# Reading a minibinder interface on a DUF4166 protein

An arginine stands out on one helix of the target, a DUF4166 domain-containing protein from Pseudomonadota, holding a positive charge beside a broad hydrophobic surface. The binder facing it is a miniprotein of 72 residues. All structures and outcomes here are computed, and none has been tested by experiment.

Target sequence: MARMTIETTIPSPPLTPVQEWFGESFSNLHPLLQQIHLHGGMLQGEIDIRLGKGLAGFLGRRLAKKLGVPTTQARSNYKVSISHAPGKLIWAREFIAPDGKVEKLVTVFAPHGQYPHAYWQESTGLMHFRLTVDILEGGGWSWRVLAAHLHGIPLPVKLFPQSQAYKCIEDGRYRFYVGFVMPGLGLLLSYSGLLELVPAMASASPADSLPP

Starting binder: SKEFEDALIRELFKRQWPLFLKWLDDNGISKDRKKEERKKFMAGVYDFFGDPGEIDIERRFFKLLDEFVEQN

Predicted complex (target, then binder):
Amino acid sequence: MARMTIETTIPSPPLTPVQEWFGESFSNLHPLLQQIHLHGGMLQGEIDIRLGKGLAGFLGRRLAKKLGVPTTQARSNYKVSISHAPGKLIWAREFIAPDGKVEKLVTVFAPHGQYPHAYWQESTGLMHFRLTVDILEGGGWSWRVLAAHLHGIPLPVKLFPQSQAYKCIEDGRYRFYVGFVMPGLGLLLSYSGLLELVPAMASASPADSLPP
Amino acid sequence: SKEFEDALIRELFKRQWPLFLKWLDDNGISKDRKKEERKKFMAGVYDFFGDPGEIDIERRFFKLLDEFVEQN
Repeated sequence: MARMTIETTIPSPPLTPVQEWFGESFSNLHPLLQQIHLHGGMLQGEIDIRLGKGLAGFLGRRLAKKLGVPTTQARSNYKVSISHAPGKLIWAREFIAPDGKVEKLVTVFAPHGQYPHAYWQESTGLMHFRLTVDILEGGGWSWRVLAAHLHGIPLPVKLFPQSQAYKCIEDGRYRFYVGFVMPGLGLLLSYSGLLELVPAMASASPADSLPP
Repeated sequence: SKEFEDALIRELFKRQWPLFLKWLDDNGISKDRKKEERKKFMAGVYDFFGDPGEIDIERRFFKLLDEFVEQN
């Protein structure tokens, strides 16, 4: 009667959209990036926020406001939660000011096709971006914009701010960079940092991860 | 101030206009479609920097664009 302990074999979780999109090339990613895109995760640390100069800085400040990136301080505490749902890669970002005010930015990527002849779609407002990935030496990940559409009409991507975004692993930590460069103007806005992966079973202690 | 914003918008047009003209030439855009393509391009530029509900600055942006094109 109480003997029935069928060892429940937990089925392997379904492949994440990132695993499916990369296919066999998923193994070319750095092991930490593989771990994050198998199970999700939270990354946290301090970041540097930079604006361009003159006109570029003015436009960068407006872009930052639209994105929810704070520009009142050159440094910010930062968290990003990476998760997966059917057909979606979800990046939930938090920019945490010294006074504890939080600005949130959630980005959703939808995969199309399979690496290397494929892309992810990201939408902001009425614009849709198609992005592919270049795998970097060391197994890092660089986003590259392929196309942009406004109301379904293709736009000349070379005339718009170029999103420059990459991630890689540096001494067991997650290095990232996001920058926006406007042709003819230079850097508008960037934010970058070196983040720690928060283990799934550990509570996120402020004393351990985000000193005041 | 509105005057400072307008000066920056004019400078933005000054820097982007040659790039737009080159794009038109590179893609063989016909003369009768240049005005429509210009409007689409500038709407995309505004979408990157504008906030929804800033109706006054949006109106001034496109008014300044029309003035810039007329002068150039």

That arginine is the target's Arg62, which shares its helix with Phe58, Leu59, Leu63, Lys65 and Lys66. The binder meets this helix and the neighbouring strands and loops with two helices and a loop of its own. Every edit is made in the binder, and each variant is compared with the reference, the best design so far, which at first is the starting binder.

Variant 1. Binder Gln16 rests against target Met182 and hydrogen-bonds to the backbone of Pro183, while binder Asp51 forms a salt bridge with target Lys65. Is the binder predicted to be worse after Gln16Lys and Asp51Pro? Prediction: yes, far worse, so the reference stays. The variant cannot be placed reliably on the target. Losing those polar contacts may be responsible, but the two edits cannot be separated here.

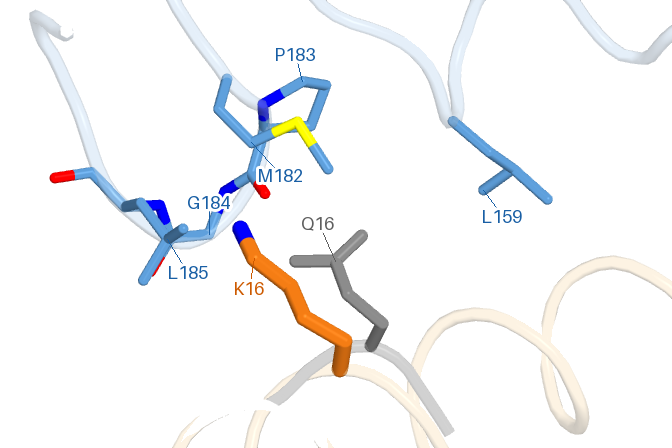
Gln16Lys, laid onto the reference pose near target Met182 and Pro183, with the old side chain gray, the new one orange and target residues blue. The close-ups each come from a single predicted structure, whose polar contacts are dashed; only those that persist from model to model count as bonds in the text.

Variant 2. Binder Arg15 touches target Leu185, Lys40 touches target Ile153, and the backbone of Gly50 hydrogen-bonds to target Lys66. Can Arg15Ile, Lys40Phe and Gly50Phe be regarded as beneficial? Prediction: yes, greatly, and this variant becomes the reference. Ile15 covers target Gly184 and Leu185, Phe40 meets target Leu150, Ile153 and Leu155, and Phe50 adds target Phe58 and Arg62 while keeping the backbone bond. Together they probably bury more nonpolar surface.

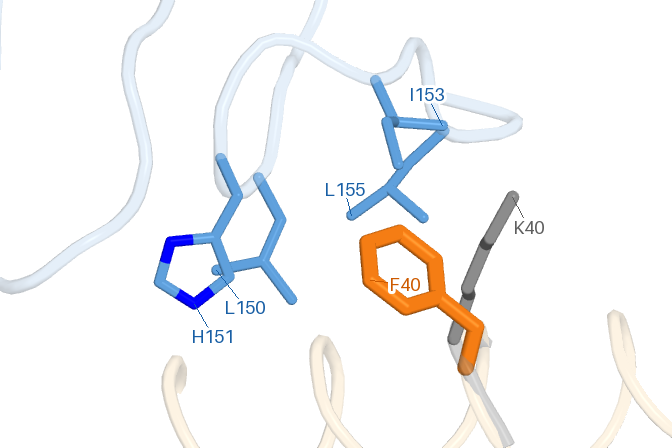
Lys40Phe beside target Leu150, Ile153 and Leu155.

Variant 3. Binder Gln16 contacts target Met182 and Pro183, and Phe49 sits among target Leu59, Arg62, Leu63, Pro161, Met182 and Leu188. Are Gln16Lys and Phe49Leu likely to hurt the interaction? Prediction: yes, badly, and neither is kept. Lys16 bonds instead to the backbone of target Lys158 and Leu159, while Leu49 only grazes the pocket. The binder may be sitting differently, through either edit or both.

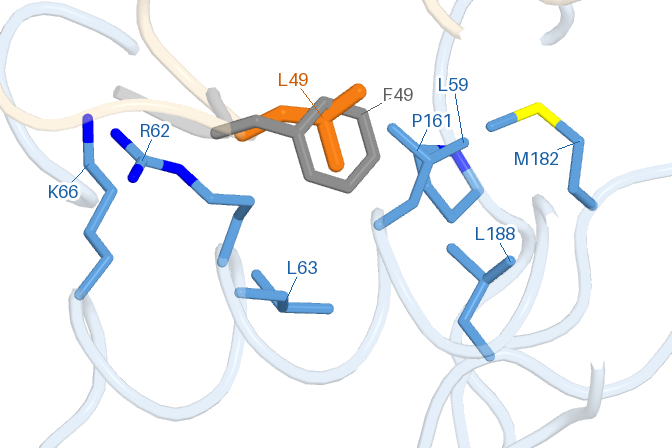
Phe49Leu among target Leu59, Leu63, Pro161 and Leu188.

Variant 4. Binder Phe49 occupies that same largely hydrophobic pocket. Is Phe49Ser alone worth synthesizing if the goal is tighter binding? Prediction: no, it is expected to bind far worse, and the reference stands. Ser49 contacts only target Arg62. A small polar side chain presumably leaves the pocket unfilled.

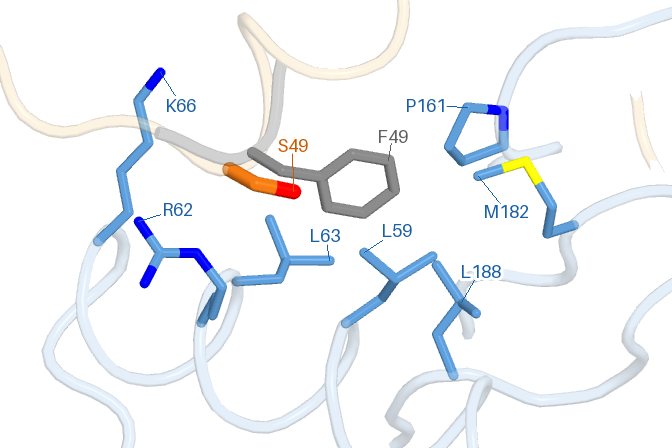
Phe49Ser with target Leu59, Arg62, Leu63 and Met182.

Variant 5. Binder Glu5 brushes target Phe58, and Gly44 lies just within reach of target Met127, Leu150, Leu155 and Phe160. Do Glu5Leu and Gly44Trp improve the modelled affinity? Prediction: no, it drops sharply, and both are discarded. Leu5 leans on target Phe58, and Trp44 reaches target Leu159, Phe160, Pro161 and Met182, but binder Leu12, Phe20 and Val45 lose contacts. A large ring in place of glycine may prop the surfaces apart.

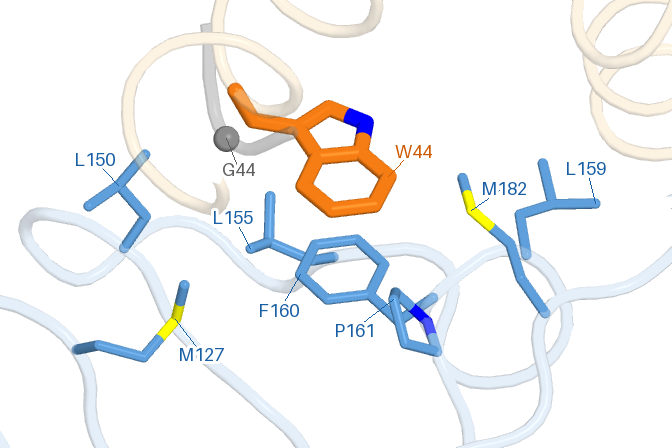
Gly44Trp near target Leu159, Phe160, Pro161 and Met182.

Variant 6. Binder Ile15 covers target Gly184 and Leu185, Phe49 fills the pocket, and Phe50 lies against target Phe58 and Arg62. Ile15Phe, Phe49Val and Phe50Glu: worth it? Prediction: probably not, as binding is predicted to fall steeply. The reference is unchanged. No dependable bound structure emerges, so contacts cannot explain the fall, although removing two adjacent aromatic rings is a plausible cause.

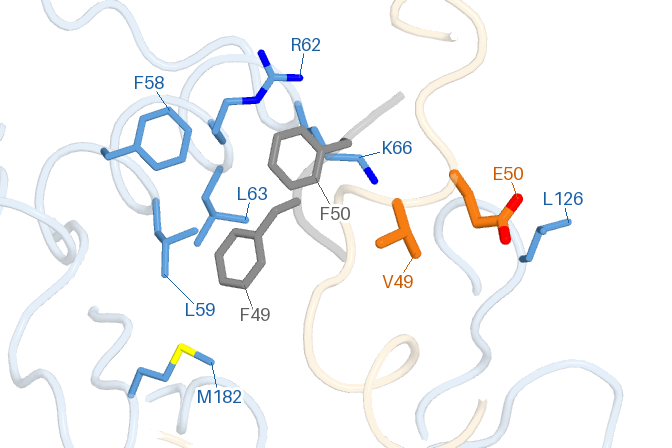
Phe49Val and Phe50Glu, laid onto the reference pose near target Phe58, Leu59 and Arg62.

Variant 7. Next to Phe49 in its pocket, binder Phe48 touches target Leu63, Met127, Phe129, Phe160 and Pro161. Is the binder expected to be worse after Phe48Val and Phe49Trp? Prediction: yes, much worse, and the pair is dropped. Val48 retains only target Phe160 and Pro161, while Trp49 stays in the pocket but loses target Leu63. Valine may be too small for one site, or tryptophan too bulky for the other.

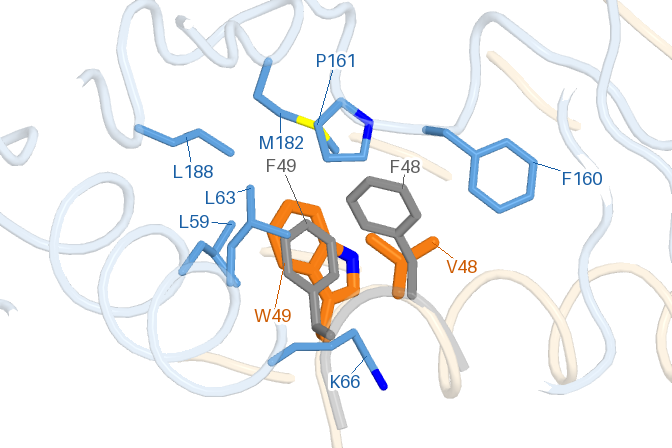
Phe48Val and Phe49Trp with target Leu59, Leu63, Phe160 and Pro161.

Variant 8. Binder Phe50 rests on target Phe58 and Arg62. Can Phe50Gln be considered beneficial for engaging the target? Prediction: no, it is strongly detrimental, so Phe50 stays. Gln50 hydrogen-bonds to target Arg62 but gives up the packing and the backbone bond to target Lys66. An exposed hydrogen bond competes with water and probably cannot repay the loss of the ring.

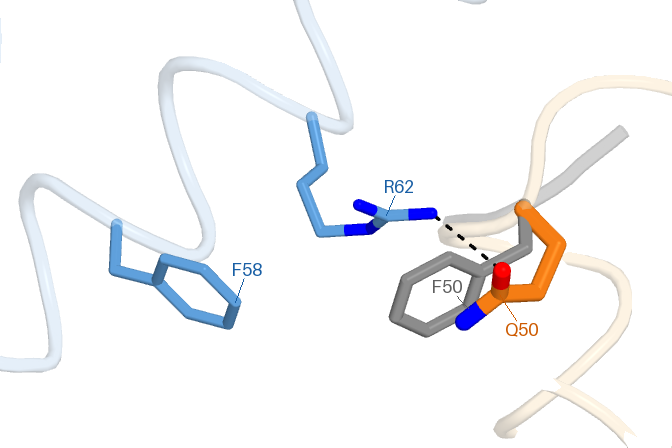
Phe50Gln beside target Phe58 and Arg62.

Variant 9. Binder Gly44 scarcely meets the target, whereas Phe49 reaches pocket residues that include target Leu63 and Leu188. Are Gly44Phe and Phe49Ile likely to harm the interaction? Prediction: yes, severely, and neither carries forward. Phe44 contacts target Leu150, Leu155 and Phe160, but binder Phe40 loses Leu150, and Ile49 misses target Leu63 and Leu188. Crowding at position 44 and a poorer shape at 49 could both contribute.

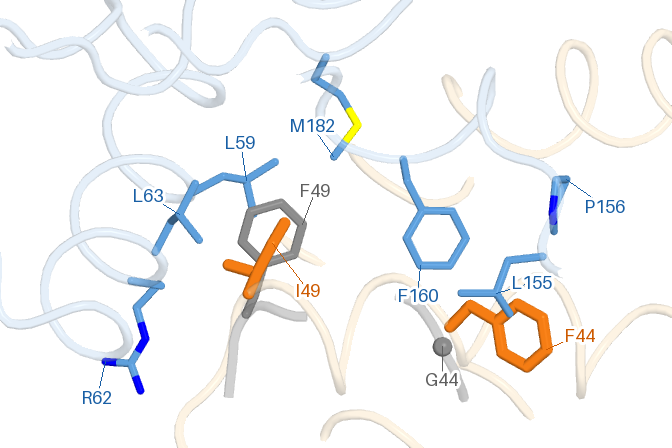
Gly44Phe and Phe49Ile with target Leu59, Leu63, Leu155 and Phe160.

Variant 10. Binder Phe49 holds the pocket, while Asp51 now only skims target Arg62, Lys65 and Lys66. Is a variant with Phe49Leu and Asp51Pro worth making for tighter binding? Prediction: yes, it is expected to bind better and becomes the reference. Leu49 fits against target Leu59, Leu63, Pro161 and Leu188, with a hydrogen bond between its backbone and that of Leu63. Pro51 lies against target Arg62, Lys65 and Lys66, and may stiffen the loop in a shape that seats the leucine. Both edits fare badly when paired with Gln16Lys, which casts suspicion on that lysine, though they may also need each other.

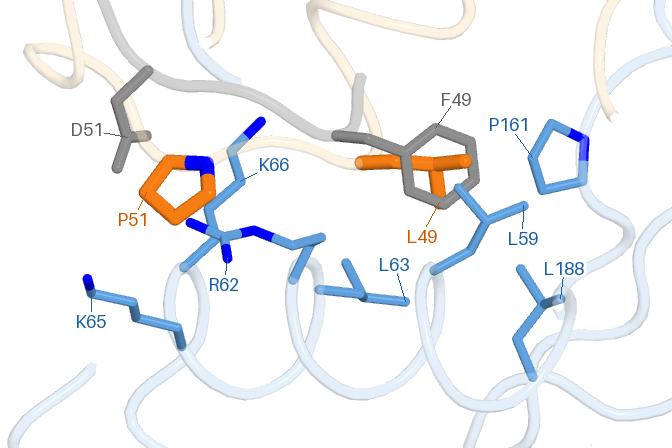
Phe49Leu and Asp51Pro with target Leu59, Arg62, Leu63, Lys65 and Lys66.

Variant 11. Binder Glu5 now rests on target Phe58, and Gly44 lightly brushes target Met127, Leu150, Leu155 and Phe160. Do Glu5Asp and Gly44Phe raise the computed affinity? Prediction: no, it falls a long way, and the reference holds. The shorter Asp5 hardly reaches Phe58. Phe44 presses on the residues that glycine brushed, but binder Asp47 loses its hydrogen bonds to the backbone of target Leu126 and Met127. Again, bulk at 44 seems to displace its neighbours.

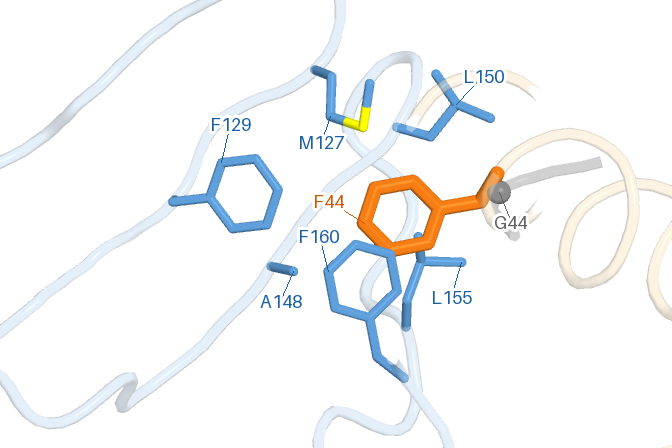
Gly44Phe among target Met127, Leu150, Leu155 and Phe160.

Variant 12. Binder Trp23 covers target Pro156 and Leu159, and Phe48 nestles against target Phe129, Phe160, Pro161 and Phe180. Trp23Ala with Phe48Trp: worth a try? Prediction: probably not, since binding is predicted to fall, and both are set aside. Trp48 keeps the same partners, while Ala23 has only a faint contact with target Leu159. Lost packing at 23 is the likelier cause, though it is not tested alone.

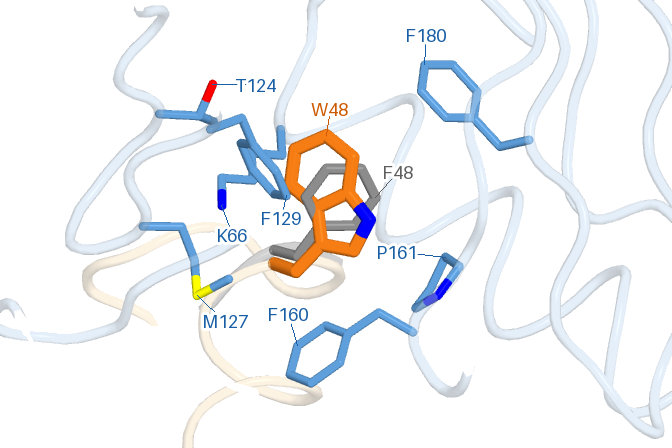
Phe48Trp with target Phe129, Phe160, Pro161 and Phe180.

Variant 13. Binder Phe41 touches target Pro156 and Leu159, and Phe50 touches target Phe58, Leu59 and Arg62. Do Phe41Thr and Phe50Gln make a worse binder than the reference? Prediction: yes, modelled binding is far weaker, and neither is kept. Thr41 retains only Pro156, and Gln50 merely grazes target Arg62 and Lys66. Since Phe50Gln is costly by itself in variant 8, the share due to threonine is uncertain.

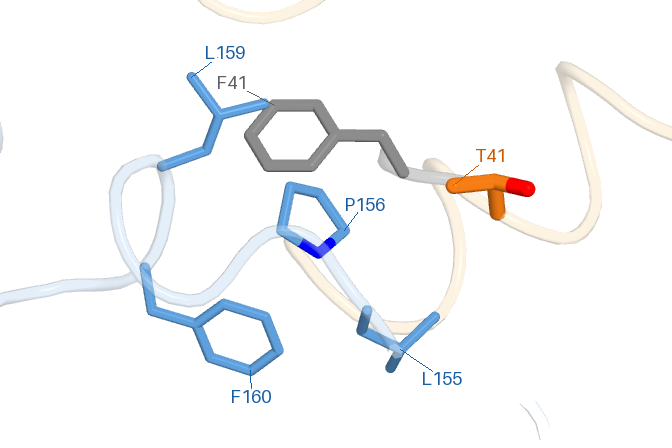
Phe41Thr near target Pro156, Leu159 and Phe160.

Variant 14. Binder Leu8 contacts target Leu55 and Phe58, Glu11 contacts target Leu55, and Phe50 spans target Phe58, Leu59 and Arg62. Can Leu8Ile, Glu11Ile and Phe50Tyr be counted as beneficial? Prediction: no, they are detrimental, and the reference stays. Both isoleucines keep the old contacts, and Ile8 adds target Leu59. However, Tyr50 holds only Arg62, and binder Leu49 loses target Leu59 and Leu63. The added hydroxyl may shift the ring and its neighbour.

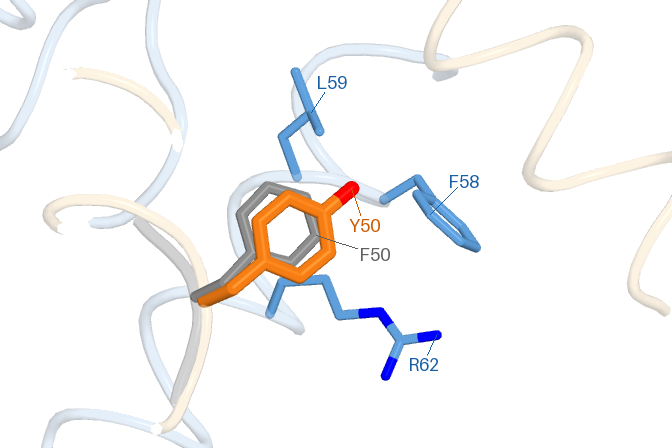
Phe50Tyr beside target Phe58, Leu59 and Arg62.

Variant 15. Binder Pro51 lies against target Arg62, Lys65 and Lys66. Is Pro51Glu likely to hurt the interaction? Prediction: no, it probably stays about the same, and the reference keeps proline. Glu51 touches both lysines and forms a salt bridge with Lys65, while binder Leu49 loses target Pro161 and Leu188. The charge pairing may offset looser packing in the pocket.

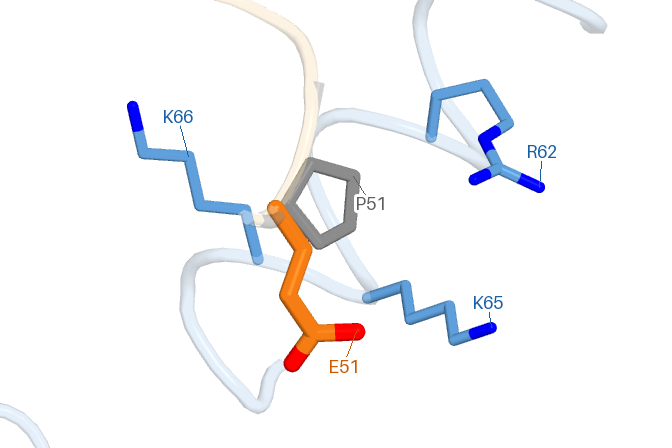
Pro51Glu with target Arg62, Lys65 and Lys66.

Variant 16. Binder Glu5 touches target Phe58, Phe41 covers target Pro156 and Leu159, and Leu49 fills the pocket. Is a variant with Glu5Arg, Phe41Lys and Leu49Val worth synthesizing? Prediction: no, it is expected to bind far worse and is dropped. Arg5 finds no lasting contact. Lys41 bonds to the backbone of target Pro154 but loses Leu159, and Val49 reaches only target Leu59 and Arg62. Reduced hydrophobic burial is a likely reason, spread over the edits in unknown shares.

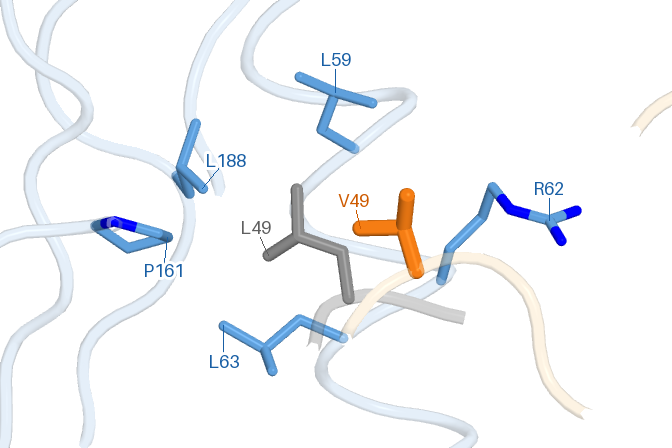
Leu49Val among target Leu59, Arg62, Leu63, Pro161 and Leu188.

Variant 17. Binder Trp23 lies over target Pro156 and Leu159. Does Trp23Met improve the predicted affinity? Prediction: no, it holds about steady, and tryptophan is retained. Met23 touches the same target residues, suggesting that this position needs hydrophobic reach more than an aromatic ring.

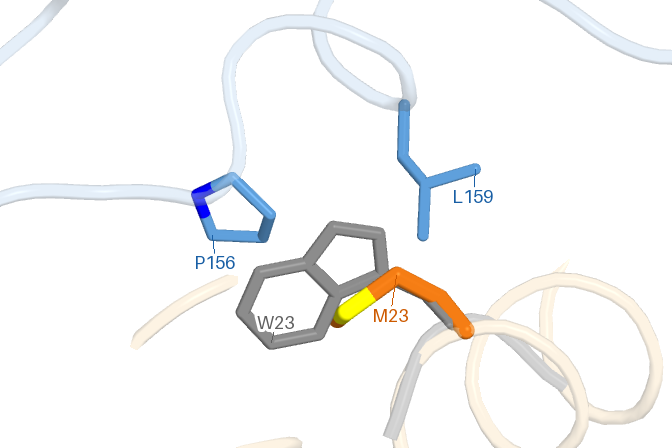
Trp23Met beside target Pro156 and Leu159.

Variant 18. Binder Arg38, on the second helix, makes no persistent contact with the target. Arg38Phe: worth it? Prediction: probably yes, as a gain in binding is predicted, and the edit is kept. Phe38 makes no persistent contact either. Binder Phe41 gains target Phe160 and binder Leu19 loses target Pro183, but the contacts do not explain the gain.

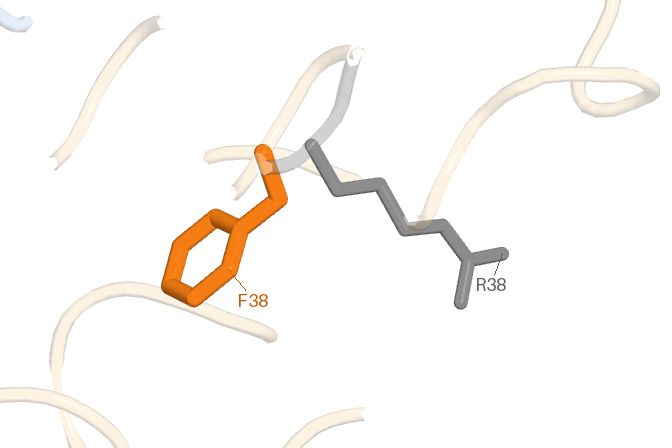
Arg38Phe, with no target residue close enough to be drawn.

Variant 18 is the best design overall, with a confidently modelled interface and far better predicted binding than the start. It carries Arg15Ile, Arg38Phe, Lys40Phe, Phe49Leu, Gly50Phe and Asp51Pro.

Final binder: SKEFEDALIRELFKIQWPLFLKWLDDNGISKDRKKEEFKFFMAGVYDFLFPPGEIDIERRFFKLLDEFVEQN

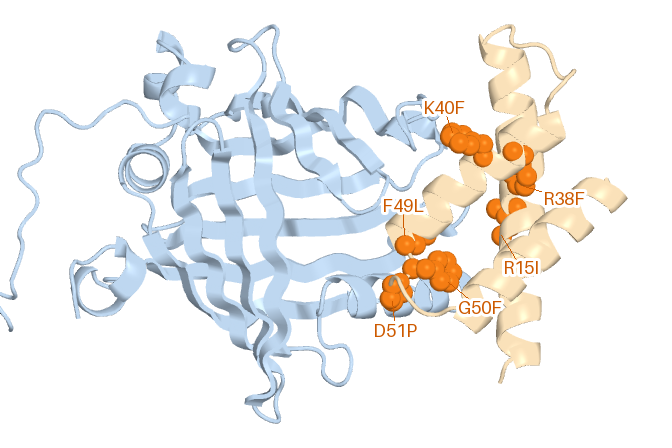
The whole final complex, with the target pale blue, the binder pale orange and the side chains that differ from the start as orange spheres.

For this target, the predictions favor a broad hydrophobic face centred on binder positions 48 to 50. Phenylalanine at 48 suits the aromatic cluster of target Phe129, Phe160 and Phe180. Position 49 needs to fill the pocket lined by target Leu59, Leu63, Pro161 and Leu188, which phenylalanine does, although leucine paired with Pro51 fares better. Position 50 favors phenylalanine against target Phe58 and Arg62, and 51 accepts proline or glutamate beside the target's lysines.

Around that core, the predictions favor Ile15 and Phe40, introduced only together with Phe50, and sizeable nonpolar side chains at 23 and 41 over target Pro156 and Leu159. They also favor keeping binder Gln16, with its bond to the target backbone, and placing phenylalanine at 38 for reasons that remain unclear. They argue most directly against serine at 49 and glutamine at 50. With less certainty, because other edits accompany them, they argue against lysine at 16, a large ring in place of Gly44, and valine, isoleucine or tryptophan at 49.